User: The target is a putative house-cleaning NTP pyrophosphatase (Maf/HAM1 superfamily) from Glaciimonas, possibly one domain of it.

Target sequence: MNDTQNLPPLPDRLSVDPRSPYHNAAIFEHHVGIKLNDKERFDVEEYCISEGWIKVAAGKALDRNGNPLMTKVKGTVEAFYR

Starting minibinder: EIVFYEEAFENISEVEDFVDSFENAYEAEIEDGDETYDAYEVEVEYDNKSYYAYIVVEEDDDVPYVYVVFSSEVER

Structure prediction before any mutation:
């Protein structure tokens, strides 16, 4: 069986939203972990390593359009497979 | 939108001192439709649990205001 255990390289920017141009469904066949400033986060909806942010929902708050209120939290981002 | 704390500050330096009183404060930007607001993400402790909270900074009549919106419990 030649089905490889090789994982796609984690990109600089990745979104869980399938409507995003940064979405990659092949990556989400695996478990992805994210750290911000050396502390693991479990609430990340998008990250960008080169720009240094993660995007998370601000609690249960909604924006003026009724969508989850999103927040970019700035810092050193690390992505990894579990 | 939930606001748990509002305070008017005299200047941005006083806002920064307020933010520094919290643990693990990091710069953030809140996206509200097409608008963005400067903010900070901090950790707060309540009833022996940790929460992320968002301190939003905006001006009203040239006075900086701070809004604190508590969010989800910090996972371990």

Expert: Every structure and binding effect here comes from computational prediction, not measurement.

User: In the first trial, what are binder mutations D34E, Y52H and S71A likely to do to binding?

Expert: Likely nothing, by prediction. H52 still rests against target R41 but lacks tyrosine's hydrogen bond, which suggests that bond is dispensable. Positions 34 and 71 only graze the target to begin with. The starting design remains the current lead.

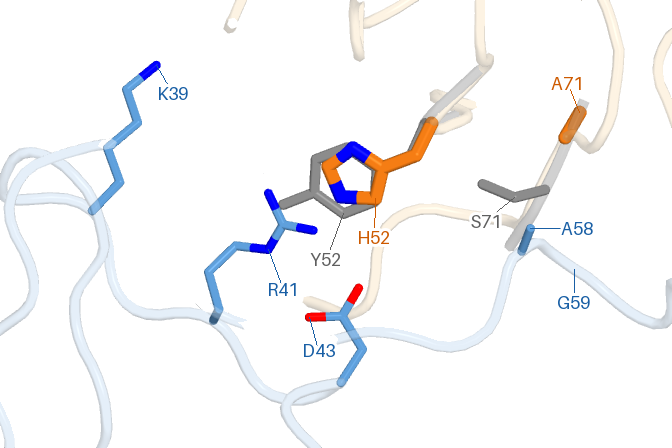
Y52H and S71A near target R41, A58 and G59, with old side chains gray, new ones orange and target residues blue. The close-ups each come from a single predicted structure, whose polar contacts are dashed; the text counts only contacts that most of the models share.

User: Are E1Q and G33Q harmful or helpful?

Expert: Very harmful, apparently: no reliable complex is predicted. Binder E1 has no stable contact, while G33 skims the target's D63–N65 loop. Glutamine might crowd that loop or strain a turn suited to glycine.

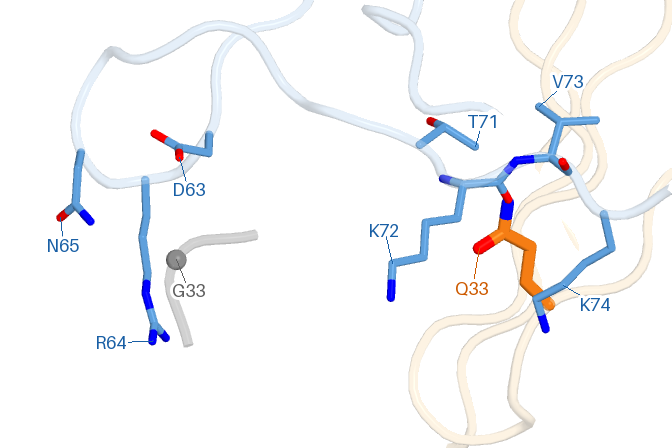
G33Q overlaid on the earlier pose, near target D63, R64 and N65.

User: Assume E41A and E75Q are introduced. Is binding predicted to drop?

Expert: Yes, it's predicted to drop. A41 still touches target V73 but cannot form the salt bridge to target R41, and Q75 largely loses contact with target F42. Either loss could be responsible.

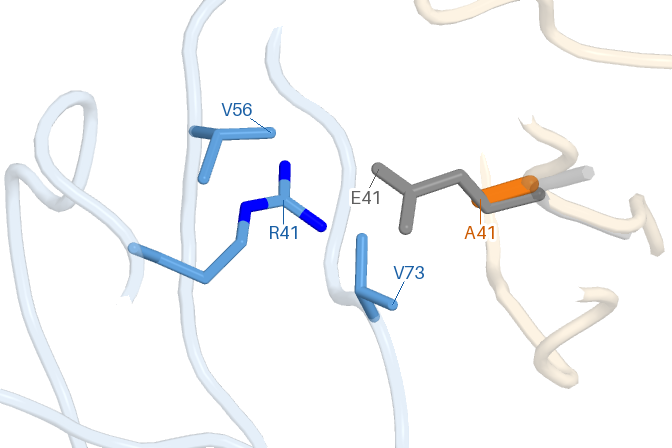
E41A beside target R41, V56 and V73.

User: Do F70G and S71Y leave predicted affinity intact?

Expert: Predicted affinity actually increases, and this becomes the current lead. G70 brushes target A58 and A61, while Y71 brushes target A58 through K60. Elsewhere, binder Y26 reaches target V73 and binder Y37 hydrogen-bonds to target R64. Removing phenylalanine may let the binder settle closer, but the two effects can't be separated.

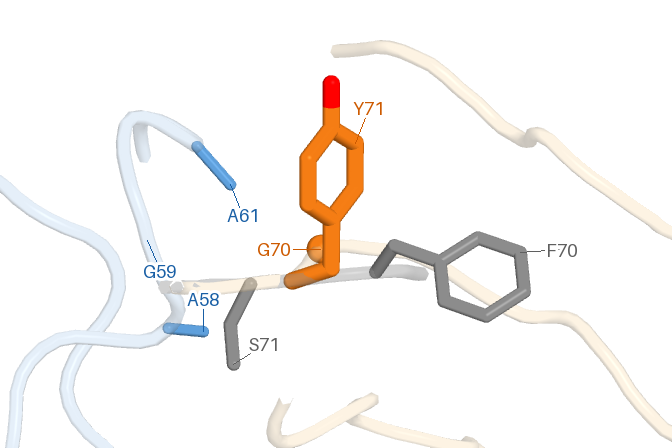
F70G and S71Y near target A58, G59 and A61.

User: Classify the effect of E23P and Y26L on binding as increased, decreased or unchanged.

Expert: Unchanged, by prediction, so the current lead stays. Position 23 has no lasting contact either way. On the binder's second strand, L26 gives up target N37 but keeps hydrophobic contact with target V73, which seems sufficient.

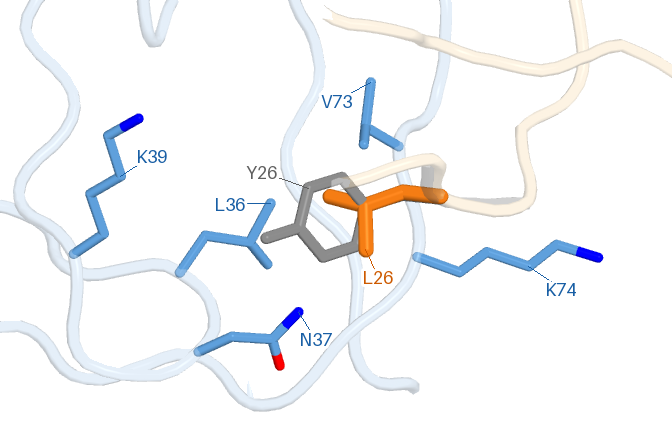
Y26L near target L36, N37 and V73.

User: What are E27N, A28V and E29D likely to do?

Expert: They're expected to diminish binding. This binder strand pairs with the target's strand through backbone hydrogen bonds. N27 loses its bond to target K74, and V28 still meets target V73. D29 keeps its bond to target K72 but, probably being too short, loses the salt bridge to K74.

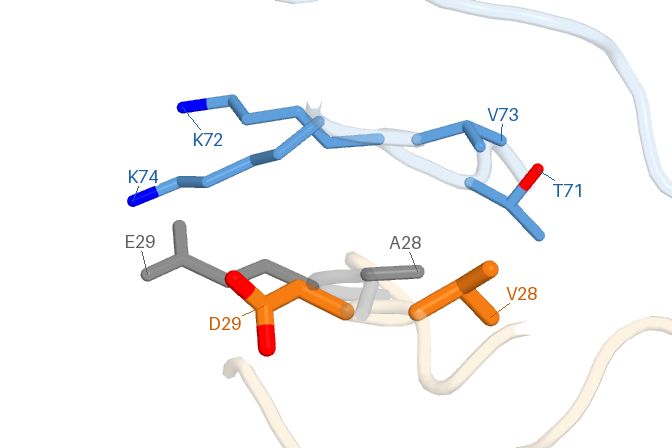
E29D and A28V along target T71, K72, V73 and K74.

User: Do Y26L and V66A harm or help?

Expert: Neither, apparently, in the prediction, and neither is kept. L26 again holds target V73 without N37, and position 66 makes no stable contact. Binder Y37 loses its hydrogen bond to target R64 at no evident cost.

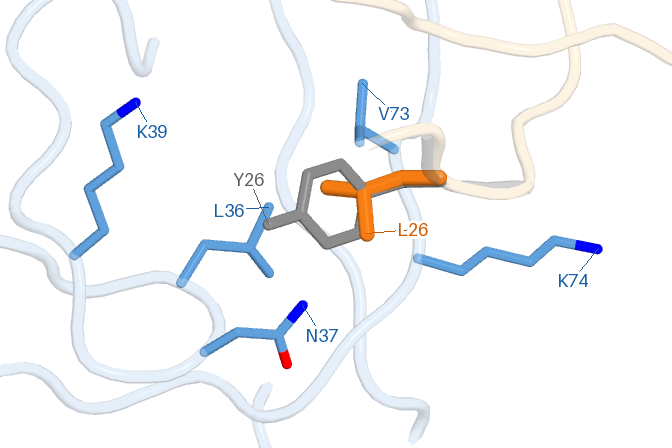
Y26L beside target N37, V73 and K74.

User: Suppose A28Q and G70M go in. Is binding predicted to drop?

Expert: Yes, it's predicted to drop sharply, with no dependable binding arrangement. Binder A28 sits against target V73 within the strand pairing, and G70 lies near target A58 and A61. Longer side chains may not fit, though the starting design accommodates phenylalanine at 70, making Q28 the likelier problem.

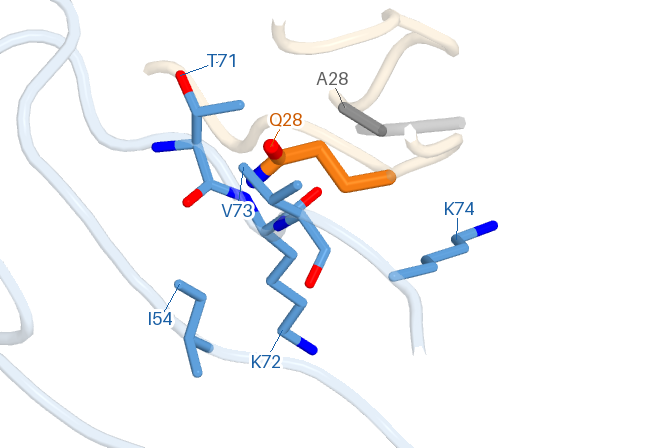
A28Q superimposed on the earlier pose, near target T71, K72 and V73.

User: Is predicted affinity intact after E1D, E31I and V69G?

Expert: Yes, predicted affinity is intact, and the current lead stands. I31 trades a salt bridge with target K55 for contact with target K72, keeping the backbone bond to target M70. That bond may matter more than the charge. G69 loosens contact with target L69, and D1 stays unengaged.

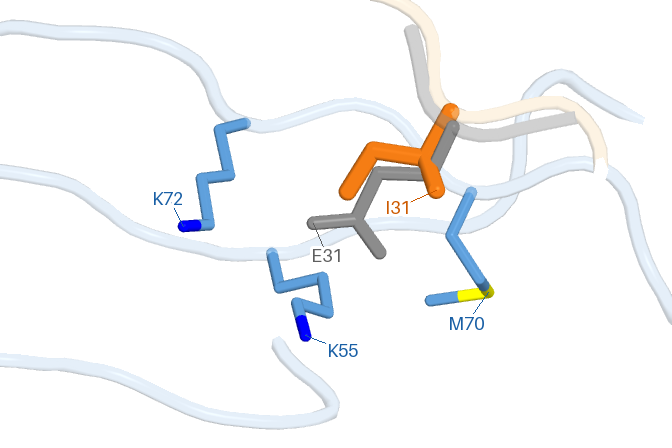
E31I among target K55, M70 and K72.

User: How would you classify D32N with E41Y?

Expert: Greatly decreased predicted binding, with no credible complex. Binder D32 lies against target D63 and L69 and holds target R64 through hydrogen bonds and a salt bridge. Binder E41 pairs with target R41. Both mutations remove a charge facing arginine, and either might explain the loss.

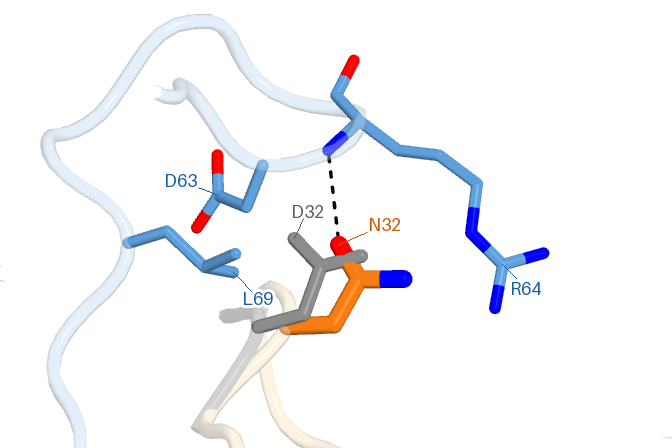
D32N beside target D63, R64 and L69.

User: What are E1N and E35D likely to do to binding?

Expert: They're predicted to enhance it, and both enter the current lead. N1 hydrogen-bonds to the backbone of target L62, where glutamate had no stable contact. D35 forms a salt bridge with target R64, which E35 only grazed, so the shorter acid seems better placed.

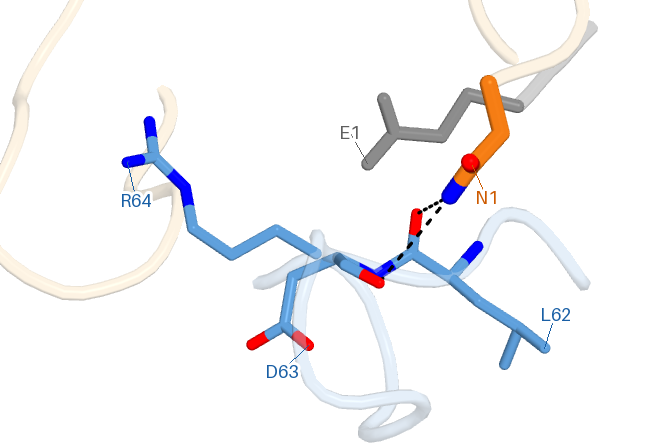
E1N near target L62, D63 and R64.

User: Are I30Y, D35E and E75Y harmful or helpful?

Expert: Harmful, the prediction suggests. Returning to E35 loses the salt bridge to target R64, consistent with aspartate fitting better. Y30 retains contact with target L69 and T71, and Y75 with target F42, though their bulk could also contribute.

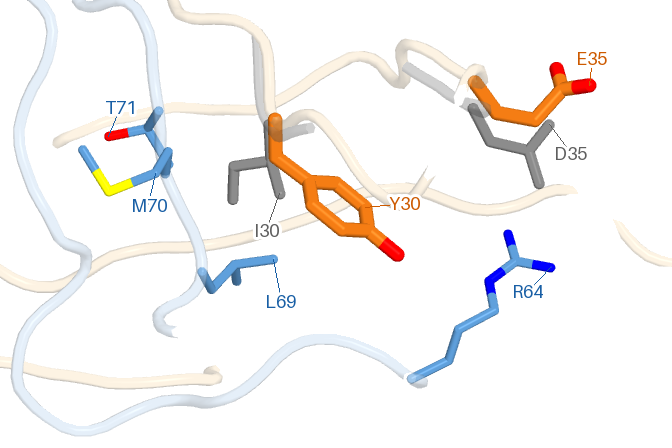
I30Y and D35E near target R64, L69 and T71.

User: Assume A28Q and D32E are introduced. Does predicted binding fall?

Expert: Yes, steeply, and no trustworthy complex emerges. This repeats the pattern with Q28, which may crowd target V73. E32 keeps its charge, but extra length could also disturb the bonds to target R64.

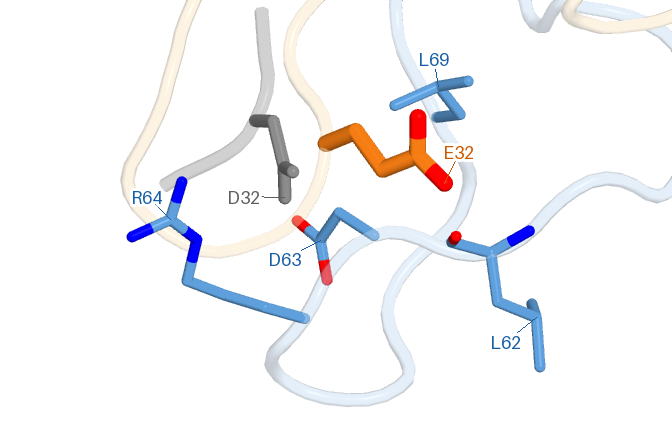
D32E placed on the earlier pose, beside target D63, R64 and L69.

User: Do N1Y and D32G leave predicted affinity intact?

Expert: No, predicted affinity drops. Y1 exchanges the hydrogen bond to target L62 for contact with target L69. G32 loses every link to target R64 and only skims D63 and L69. Both changes plausibly loosen the hold on this loop.

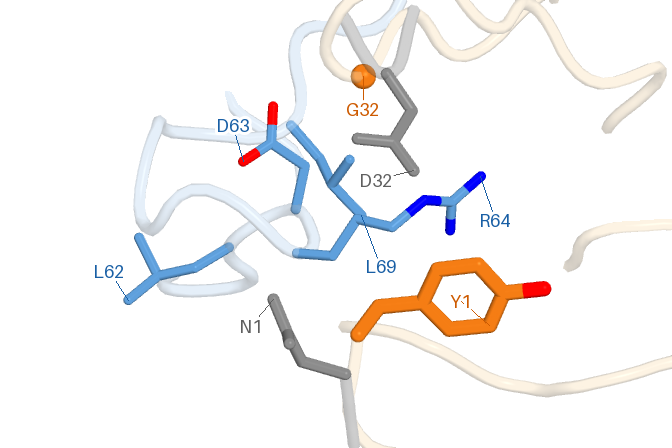
D32G and N1Y near target L62, D63, R64 and L69.

User: Classify Y54A with S72L.

Expert: Decreased binding is predicted. Binder Y54, on the fourth strand, covers target V56, A58 and T71, a largely nonpolar patch that alanine hardly reaches. L72 also puts a hydrophobic group against the target's charged D43, probably a poor match.

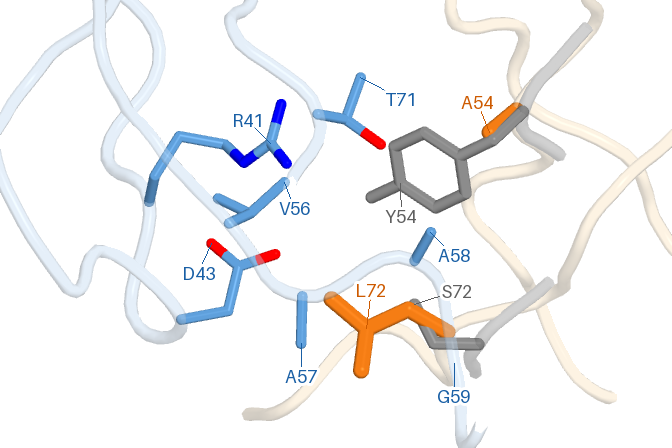
Y54A and S72L near target D43, V56, A58 and T71.

User: What's the likely effect of Y26L and D32S?

Expert: Binding is predicted to be far weaker, with no convincing complex. Y26L is tolerated twice in an earlier lead, so suspicion falls on S32, which has neither the charge nor the reach of aspartate toward target R64.

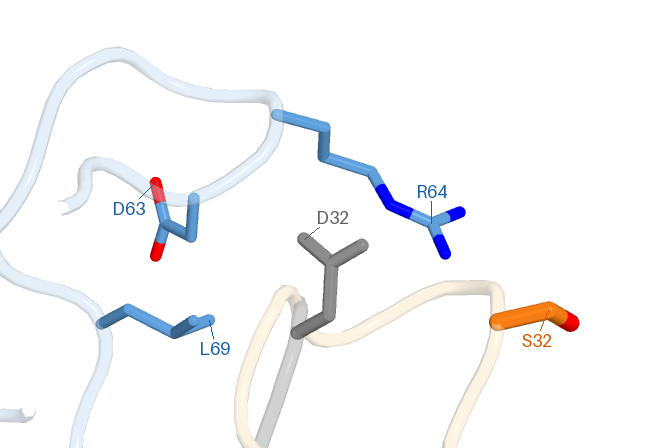
D32S mapped onto the earlier pose, near target D63, R64 and L69.

User: Are E31K, D32Y and V74Y harmful or helpful?

Expert: Neither, apparently: predicted binding holds level and the current lead stays. K31 loses the salt bridge to target K55 but keeps the backbone bond to target M70. Y32 lies against target D63, R64 and L69 and still hydrogen-bonds to R64's backbone, although the salt bridges from positions 32 and 35 vanish. So charge at 32 isn't indispensable. Y74's new hydrogen bond to target K39 may compensate.

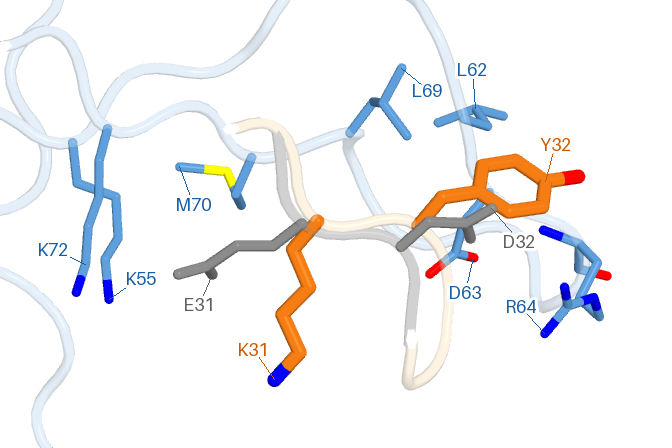
D32Y and E31K near target K55, D63, R64, L69 and M70.

User: Assume A39G, E43T and Y65V are introduced. Is binding predicted to drop?

Expert: No, it's predicted to rise, making this the current lead. T43 gives up a salt bridge to target K39, and positions 39 and 65 have no stable contact before or after. Binder Y26 gains contact with target L36, but the contacts don't clearly explain the improvement.

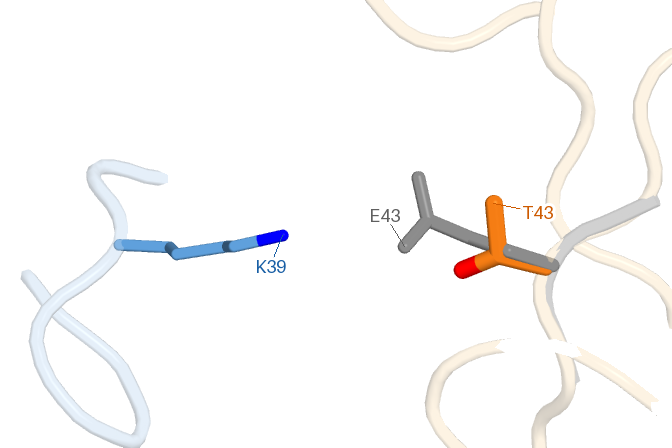
E43T near target K39.

User: Which design is best overall?

Expert: That last one, predicted to bind far better than the start, with a confidently modelled interface. It carries E1N, E35D, A39G, E43T, Y65V, F70G and S71Y.

Final sequence: NIVFYEEAFENISEVEDFVDSFENAYEAEIEDGDDTYDGYEVTVEYDNKSYYAYIVVEEDDDVPVVYVVGYSEVER

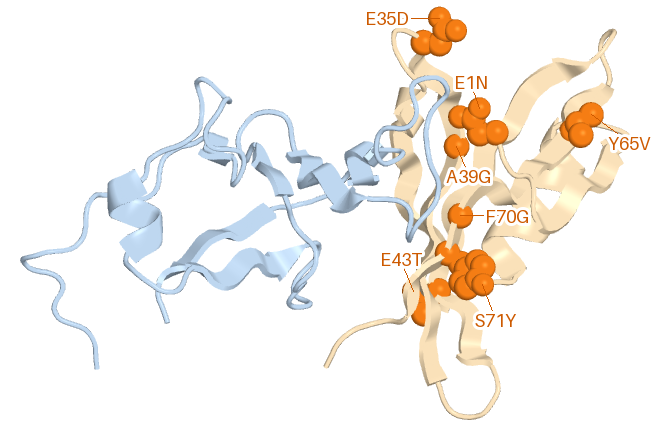
The final complex, with the target pale blue, the binder pale orange and side chains that differ from the start as orange spheres.

User: What does this target want from a binder?

Expert: The predictions favor a strand whose positions 27, 29 and 31 pair with the backbone of target K74, K72 and M70. Along it, they favor a hydrophobic side chain at 26, small alanine at 28, glutamate at 29 to reach target K74, and isoleucine at 30. The side chain at 31 can vary.

At the target's L62–R64 loop, they favor asparagine at 1, aspartate at 32 and 35, and glycine at 33, though tyrosine at 32 is tolerated in one combination. Elsewhere, they favor glutamate at 41 facing target R41, tyrosine at 54 over the nonpolar patch, and G70 with Y71. The salt bridge from binder 43 appears expendable.

They disfavor glutamine at 28 or 33, shrinking 32 or 54, and removing the acid at 41. Since every trial combines mutations, these single-position preferences remain inferences.